# An antibody Fv against an alpha fucosidase A-like domain

An arginine on one of the target's strands sits in mixed company: the starting antibody offers it an aspartate to pair with and tyrosines to lean on, but also another arginine. The target is an alpha fucosidase A-like C-terminal domain-containing protein from Microbacteriaceae, possibly represented here by just one domain.

Target: MLLGSDDETLTVLPALPSVWARGAVTGLRARGGLVVDRLEWSPGRASLTVRRVPGAEWLVPADGTRLRTPRDAVPRVDGREVSGGLAIGTEPVRVDVEWRD

Starting Fv: VH: EVQLQESGPSLVKPSQTLSLTCSVTGDSVARHYQSWIRKFPGNKLEYMGYIDSGDYTDYHPSLKSRISITRDTSKNQYYLQLNSVTTEDTATYYCASPQAQVWGAGTTVTVSS VL: DIVLTQSPATLSVTPGDSVSLSCRASQSVVPYLHWYQQKSHESPRLLIKYVSFRPSGIPSRFSGSGSGTDFTLSINSVETEDFGMYFCQQDSGFTRTFGGGTKLEIK

Folding the sequences together gives this model.
């Protein structure tokens, strides 16, 4: 609901209920050894931090991890727009997403 | 290497508009957030707001009625405009890269009659 | 309205001492807590990001720790170049706020 994943893709807020206009969760796990330390959202925006657990480096997809976002909004990683796969290592990175009505 | 440099007047009269420019070298403004941060006398820091690569802006609620952050991608510059200033807007103004990892040198603006 | 409270306001030490600077948040901000150093007549410099990660180029004598609402910047064996202001900053909840700062000064 809040996070979807497979070996190559991380889907942000795939099925957010409309009554949850804002919120935050911590400690989410995703496939490939990914940890989302925090996921936050409010109307039209979301933010998360993601890292790979130490020892899971062999699970890194060849083309990086694809981000699926609400309304296919272009994500920003550490403040920079990113297209294509994201290389996620053990250092946390911040992903920000804004979508407009 | 990304470098940021603020420029603009050092003295502005109350009720006027403060206008500052942030010039960027080593990267293109077309693809980045840029933020403005100010430091008041007494060492308090305030995050003022940002503009993203699509010209979407988000401003500190206390400034929202009088602040404008814009950019010009052809000049590789960001701009801060703060309307109706008072002496309480006296501060050192910084522009900063995404996540505030790189800061400009800062420019001190005094608001005084 | 996330408030960051730094203590102490001023910390006087002799070079070679080890020190800890405190930052308390009014609500949980983990992992969005960062530390900046600002020396006289310079712009702020990022020291620690995401509670405990030290960016490249930051001396190993600086470290960060904490959880929930309580965070600490530690400086092991203070050097003369370390004197100045230290600020914590959070960017949780789609807001960004700074603590009031701790001044590190020579005793």
């Amino acid at each position: 609901m809040l996070l979807g994943s497979d070996d190559e893709t991380l889907t942000v807020l795939p099925a957010l209920p409309s009554v949850w206009a804002r919120g935050a969760v911590t400690g989410l796990r995703a496939r490939g050894g990914l940890v989302v330390d925090r996921l936050e959202w409010s109307p039209g925006r979301a933010s998360l931090t993601v890292r790979r657990v130490p020892g899971a480096e062999w699970l890194v997809p060849a083309d990086g991890t694809r981000l699926r976002t609400p309304r296919d909004a272009v994500p920003r990683v550490d403040g920079r727009e990113v297209s294509g796969g994201l290389a996620i290592g053990t250092e946390p990175v911040r992903v920000d997403v804004e979508w407009r009505d | 290497e990304v470098q940021l440099q603020e420029s603009g007047p050092s003295l502005v009269k109350p009720s006027q508009t403060l206008s500052l420019t942030c010039s960027v070298t080593g990267d293109s403004v077309a693809r980045h957030y840029q933020s403005w941060i100010r430091k008041f006398p007494g060492n308090k820091l305030e995050y003022m707001g940002y503009i993203d690569s699509g010209d979407y802006t988000d401003y500190h609620p206390s400034l929202k009625s009088r602040i404008s952050i814009t950019r010009d991608t052809s000049k590789n510059q960001y701009y801060l405009q703060l309307n109706s200033v008072t002496t309480e807007d006296t501060a050192t103004y910084y522009c900063a890269s995404p996540q505030a990892q790189v800061w400009g040198a800062g420019t001190t603006v005094t608001v005084s009659s | 309205d996330i408030v960051l409270t730094q203590s102490p306001a001023t910390l006087s030490v002799t070079p070679g001492d080890s020190v800890s600077l405190s930052c308390r948040a009014s609500q949980s901000v983990v992992p969005y807590l960062h530390w900046y150093q600002q020396k006289s007549h310079e712009s702020p410099r990022l020291l620690i990001k995401y509670v405990s990660f030290r960016p490249s180029g930051i001396p190993s004598r600086f470290s960060g720790s904490g959880s929930g609402t309580d965070f600490t910047l530690s400086i092991n064996s203070v050097e003369t170049e370390d004197f100045g202001m230290y600020f914590c900053q959070q960017d949780s909840g789609f807001t960004r706020t700074f603590g009031g700062g701790t001044k590190l000064e020579i005793k």

All structures and effects on binding described here come from prediction, not from experiment. Antibody residues carry HC (heavy chain) or LC (light chain), and unprefixed residues belong to the target. Numbering runs sequentially along each chain. Each variant is built on and compared with the template, the best design so far.

## LC F94Y + LC R96K

Predicted binding is sharply reduced, and the complex cannot be modelled reliably. In the template, LC Phe94 of CDR-L3 lies against Glu40, Trp41, Ser42, Arg45, Ala46 and Ser47, where an added hydroxyl may not fit. Lysine retains the positive charge that LC Arg96 holds near Arg94. Either replacement could be responsible.

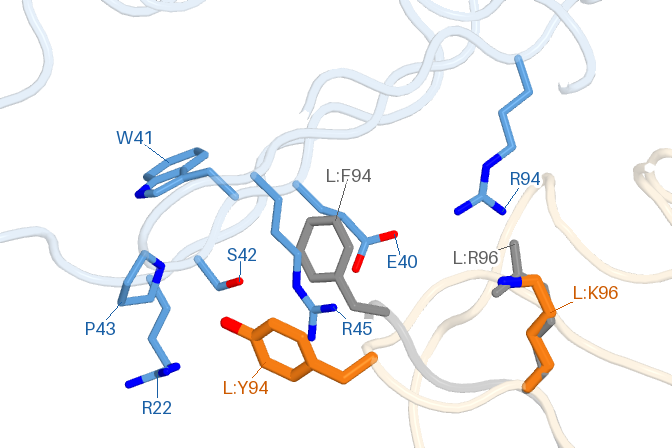
LC F94Y + LC R96K laid onto the template's pose near Glu40, Trp41 and Arg94, with old side chains gray, new ones orange and target residues blue. These views use one predicted model apiece and draw its polar contacts as dashes; a bond that most other predictions lack is treated as absent in the text.

## HC R31Y + HC Y50E + HC D58S + LC D91L

The calculation strongly disfavors this variant and finds no dependable pose. Removing HC Asp58 and LC Asp91 forfeits their salt bridges to Arg45 and Arg94. In CDR-H2, a glutamate that could repel Glu98 replaces its hydrogen-bond partner, HC Tyr50. HC Arg31 only grazes the Gly79–Glu81 loop.

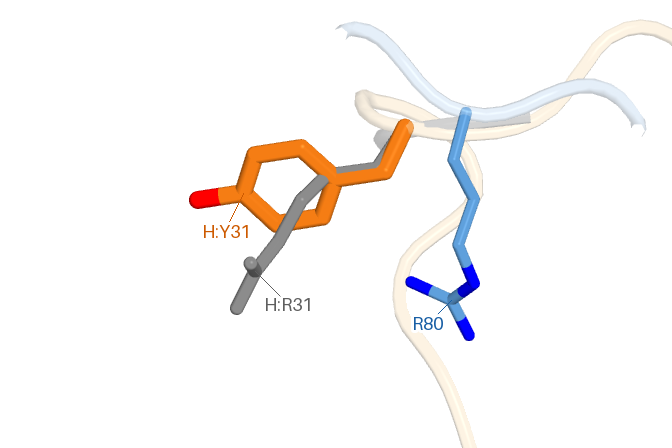
HC R31Y beside Arg80.

## LC K49F + LC F53Y

This pair is expected to hurt. Framework residue LC Lys49 forms a salt bridge with Glu91, whereas phenylalanine merely rests against it, a plausible source of the loss. LC Tyr53 in CDR-L2 covers Glu91 and Pro92 as its predecessor does. Elsewhere, HC Pro98 loses its packing with Gly79.

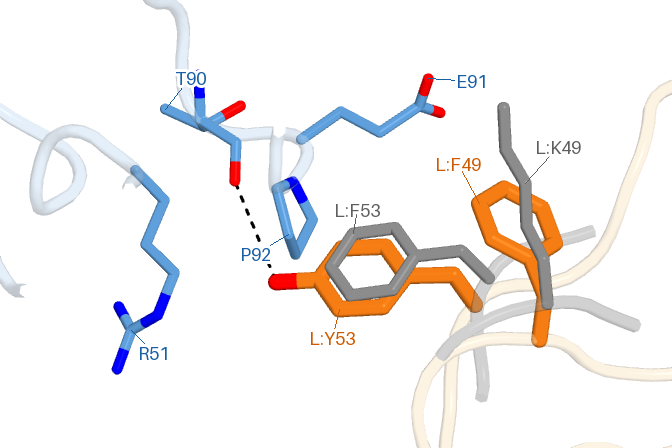
LC K49F + LC F53Y near Glu91 and Pro92.

## HC Y33F + LC V30E + LC S92D + LC F94Y

These replacements are predicted to be very harmful, leaving the binding mode uncertain. LC Ser92 hydrogen-bonds to Glu40, which aspartate might repel, and the neighboring LC Phe94 site again receives a hydroxyl. HC Tyr33, which lies against Arg76, loses its own hydroxyl, while LC Val30 only skims Arg38.

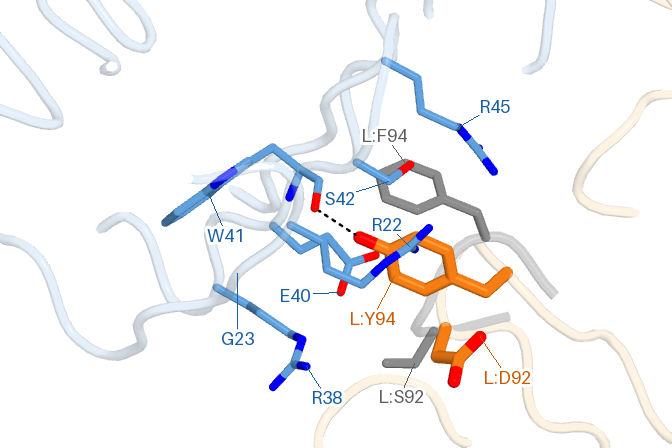
LC S92D + LC F94Y near Arg38, Glu40 and Trp41.

## HC Y50H + HC Y56L + LC S92Y + LC F94P

Predicted binding falls steeply, and no trustworthy complex emerges. Proline probably cannot cover the surface that LC Phe94 spans. The variant also alters the hydrogen-bond partners of Glu98 (HC Tyr50) and Glu40 (LC Ser92), and removes the HC Tyr56 ring from Arg100.

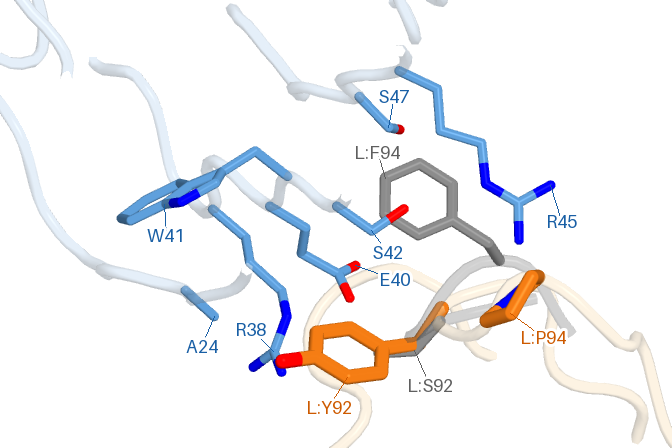
LC S92Y + LC F94P laid onto the template's pose near Glu40, Trp41 and Arg45.

## HC R31D + HC Y56Q + HC D58T + LC S92K

This set is expected to hurt badly, with the Fv's placement unresolved. CDR-H2 gives up both the salt bridge to Arg45 and the aromatic contact with Arg100. An aspartate near Arg80 and a lysine near Glu40 look complementary, but any benefit fails to rescue the combination.

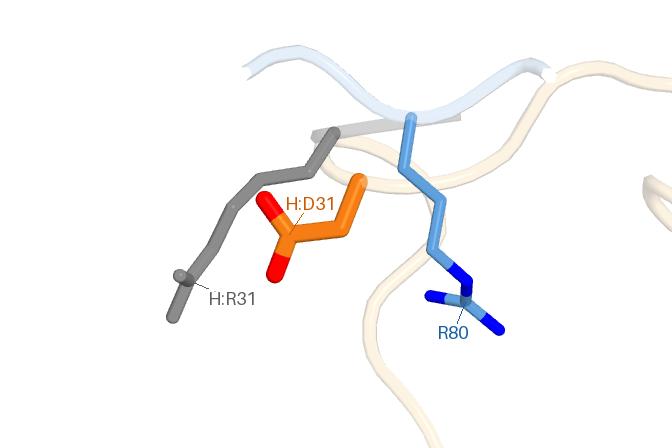
HC R31D laid onto the template's pose beside Arg80.

## HC D52L + LC S28T + LC Y32R + LC D91M

The variant is heavily disfavored, with no reliable model. LC Tyr32 in CDR-L1 contacts Arg38, Thr49 and Arg94 and hydrogen-bonds to Ser47. Placing arginine there while removing LC Asp91 may crowd positive charges together. HC Asp52 also surrenders its salt bridge to Arg76; LC Ser28 is peripheral.

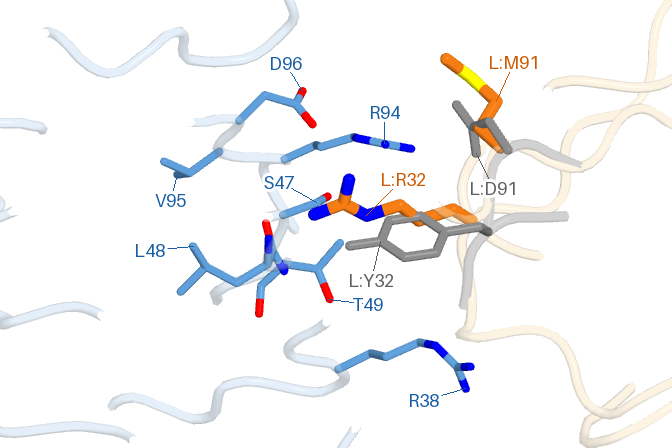
LC Y32R + LC D91M laid onto the template's pose near Arg38, Thr49 and Arg94.

## HC R31P + HC Y50W + HC G54S + LC F94A

Predicted binding is greatly reduced, and the pose is doubtful. Alanine strips away the LC Phe94 ring, presumably leaving the surface around Trp41 uncovered. Tryptophan lacks the hydroxyl of HC Tyr50, the partner of Glu98. HC Arg31 and HC Gly54 contribute little contact, although replacing them could alter loop shape.

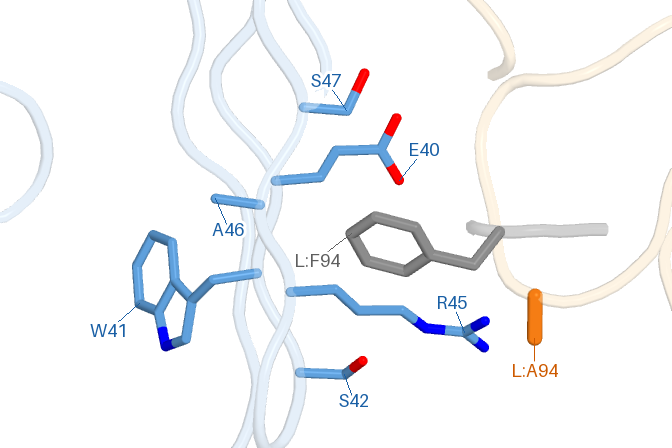
LC F94A laid onto the template's pose near Glu40, Trp41 and Ser47.

## HC R31D + HC P98Q + LC Y32T + LC S92Q

A large loss of binding is predicted, without a credible complex. The variant removes the LC Tyr32 ring, lengthens the partner of Glu40, replaces the CDR-H3 proline lying against Gly79 and reverses a charge near Arg80. The contacts do not single out a cause.

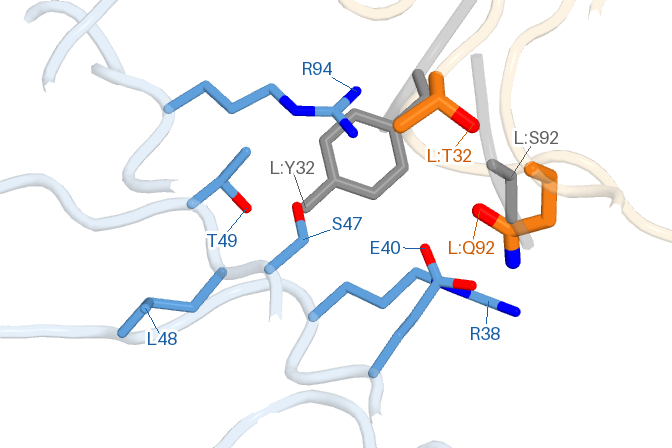
LC Y32T + LC S92Q laid onto the template's pose near Arg38, Glu40 and Thr49.

## HC D52K + HC P98N

The calculation disfavors this pair. HC Asp52 in CDR-H2 sits between opposite charges, pairing with Arg76 but lying close to Glu98. Lysine switches the salt bridge to Glu98, perhaps at the price of repelling Arg76. HC Asn98 gives up the proline's packing on Gly79. New hydrogen bonds, HC Ser53 to Arg76 and HC Gln99 to Asp96, do not compensate.

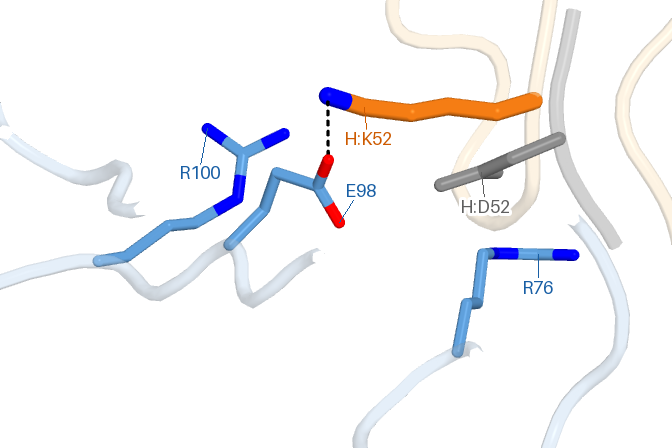
HC D52K with Arg76, Glu98 and Arg100.

## HC D52R + LC F94R

This combination is predicted to be severely harmful and yields no settled pose. One arginine replaces the acidic partner of Arg76, and the other replaces the ring beside Arg45. Both could meet charge repulsion.

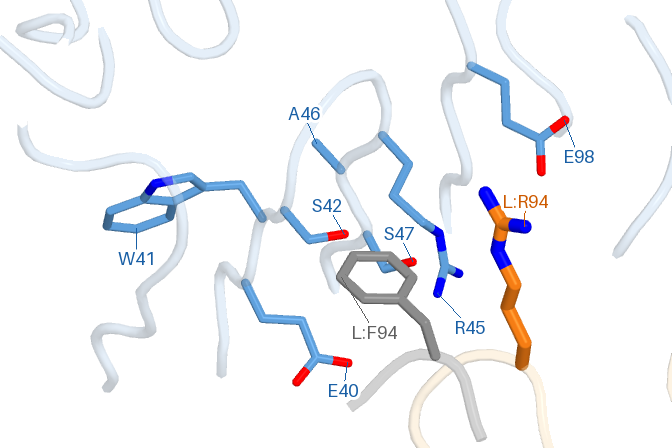
LC F94R near Glu40, Trp41 and Arg45.

## HC D52L + HC G54R

Predicted binding is improved, and this variant becomes the template. HC Leu52 packs against both Arg76 and Glu98, suggesting that a neutral side chain suits a position between opposite charges. Its earlier appearance in a disfavored set shows how much accompanying replacements matter. HC Arg54 makes no lasting contact, though an indirect contribution remains possible.

HC Arg31 gains a backbone hydrogen bond with Glu81, while the bonds from HC Tyr50 to Glu98 and LC Tyr32 to Ser47 disappear.

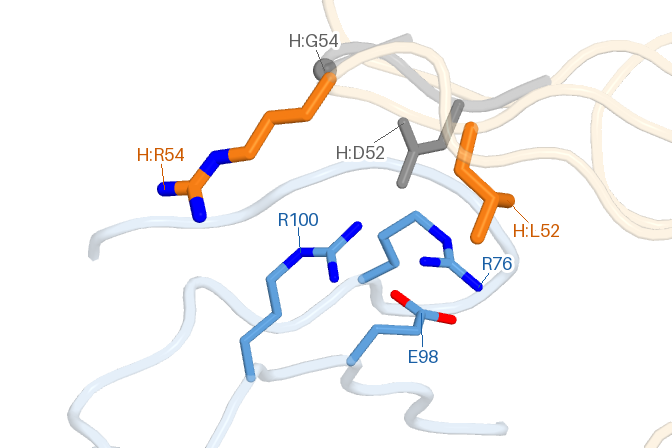
HC D52L + HC G54R with Arg76, Glu98 and Arg100.

## HC D27E + LC K49Q + LC Y50W + LC R96K

Against the new template, predicted binding drops drastically and the pose is unreliable. Glutamine cannot keep the salt bridge to Glu91. Tryptophan may disrupt the hydrogen bonds that LC Tyr50 of CDR-L2 makes with Asp78 and the Arg94 backbone. The other replacements conserve charge near Arg80 and Arg94 but change its reach.

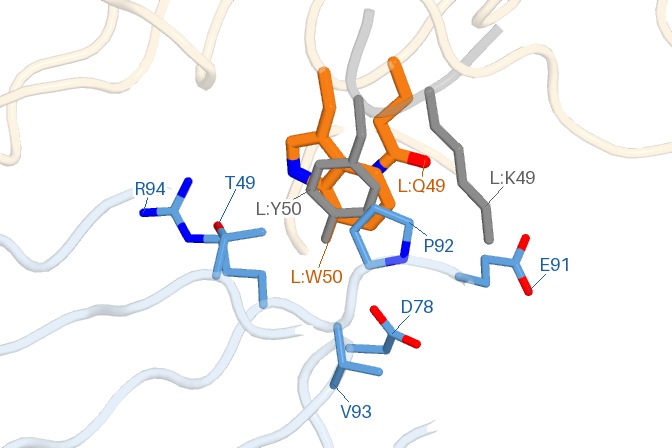
LC K49Q + LC Y50W near Asp78, Glu91 and Arg94.

## HC Y33I + HC P98N + LC P31I + LC Y32N

Together these are expected to help, and all pass into the template. HC Ile33 in CDR-H1 extends packing from Gly79 to Arg76 and Asp96 and adds a backbone hydrogen bond with Gly79; the smaller side chain may let the loops approach. HC Asn98 only brushes the target.

In CDR-L1, LC Ile31 trades Arg38 for Pro92 while keeping Asp37 and Thr49. LC Asn32 preserves the template's hydrogen bond to Thr49 without the ring's packing. HC Ala30 and HC Tyr56 gain hydrogen bonds to Arg76 and the Trp99 backbone, respectively.

The gain comes despite losing the HC Ser53–Glu81 hydrogen bond and the LC Asp91–Arg94 salt bridge, and despite HC Arg71 approaching Arg76. No single replacement can claim it.

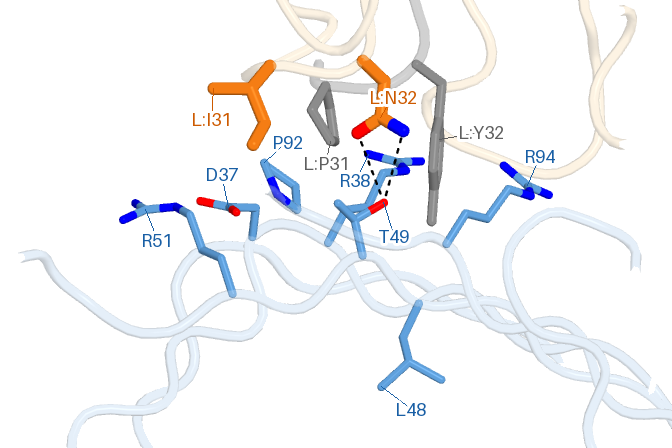
LC P31I + LC Y32N near Asp37, Thr49 and Pro92.

## HC D55G + HC Y56N + LC S92G + LC F94Y

The calculation strongly disfavors this set and cannot place the Fv with confidence. HC Asp55 now pairs with Arg100, and HC Tyr56 lies against Gly44, Arg45, Glu98 and Trp99, so shrinking both probably costs much of the CDR-H2 contact. LC Phe94 again becomes tyrosine. LC Ser92 binds Arg38 through its backbone, which glycine could still do.

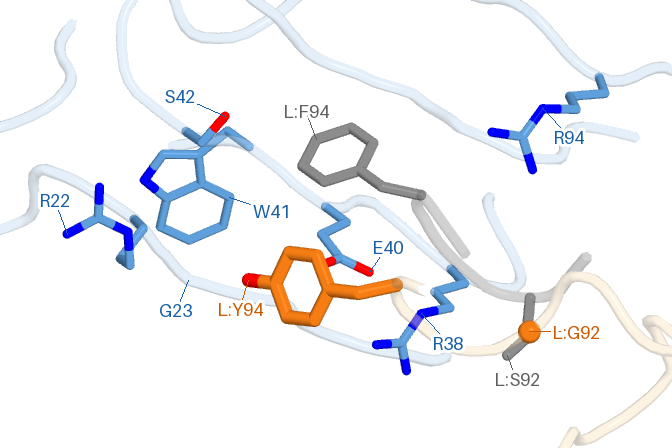
LC S92G + LC F94Y laid onto the template's pose near Arg38, Glu40 and Trp41.

## HC R31K + LC P55A + LC S92G + LC G93E

This variant is predicted to be helpful and becomes the template. HC Lys31 keeps the backbone hydrogen bond with Glu81 and adds packing against it. LC Gly92 retains the backbone bond to Arg38, while LC Glu93 loses the glycine's bond to Arg94 and touches the target only lightly. Position LC 55 has no stable contact before or after.

LC Asp91 regains its salt bridge with Arg94, and the LC Phe94 backbone bonds to Glu40. Moving the glycine may let CDR-L3 settle better, but the individual effects are not separated.

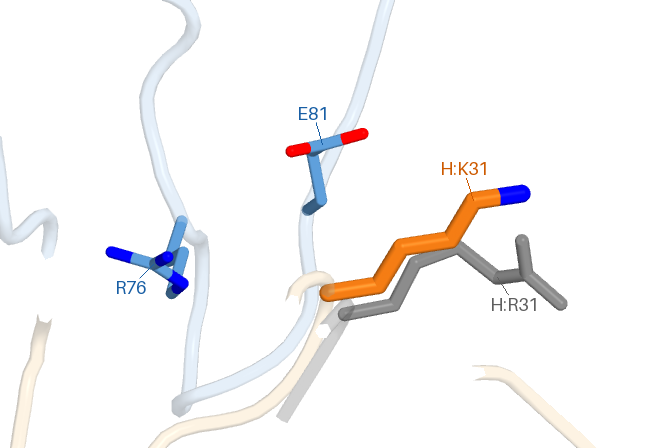
HC R31K with Arg76 and Glu81.

## The resulting design

This last template is the best overall, with a confidently modelled interface and predicted binding far better than at the start. It carries HC R31K + Y33I + D52L + G54R + P98N and LC P31I + Y32N + P55A + S92G + G93E.

Final Fv: VH: EVQLQESGPSLVKPSQTLSLTCSVTGDSVAKHIQSWIRKFPGNKLEYMGYILSRDYTDYHPSLKSRISITRDTSKNQYYLQLNSVTTEDTATYYCASNQAQVWGAGTTVTVSS VL: DIVLTQSPATLSVTPGDSVSLSCRASQSVVINLHWYQQKSHESPRLLIKYVSFRASGIPSRFSGSGSGTDFTLSINSVETEDFGMYFCQQDGEFTRTFGGGTKLEIK

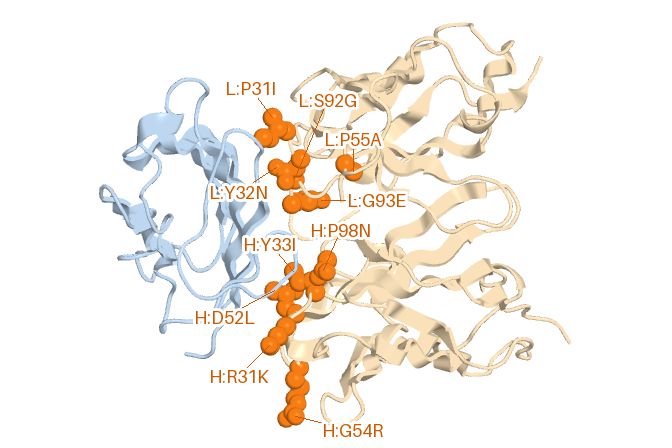
The final complex, with the target pale blue, the Fv pale orange and side chains that differ from the start as orange spheres.

## What this target wants from a binder

The predictions favor keeping phenylalanine at LC 94, across the surface from Glu40 to Ser47. Every variant replacing it, even with tyrosine, is strongly disfavored, although none changes it alone. Tyrosines at HC 50, HC 56 and LC 50 likewise remain, supplying both packing and hydrogen bonds.

The favored design pairs charges: HC Asp55 with Arg100, HC Asp58 with Arg45, LC Asp91 with Arg94, and LC Lys49 with Glu91. Between Arg76 and Glu98, however, it places neutral leucine at HC 52. Isoleucines at HC 33 and LC 31 provide compact packing, LC Asn32 supplies a hydrogen bond to Thr49, and backbone bonds secure Arg38, Gly79 and Glu81.

The calculations argue against removing those rings or charge partners, and against putting positive side chains at HC 52, LC 32 or LC 94, beside the target's arginines. Because all replacements come in groups, these preferences are inferences from combinations.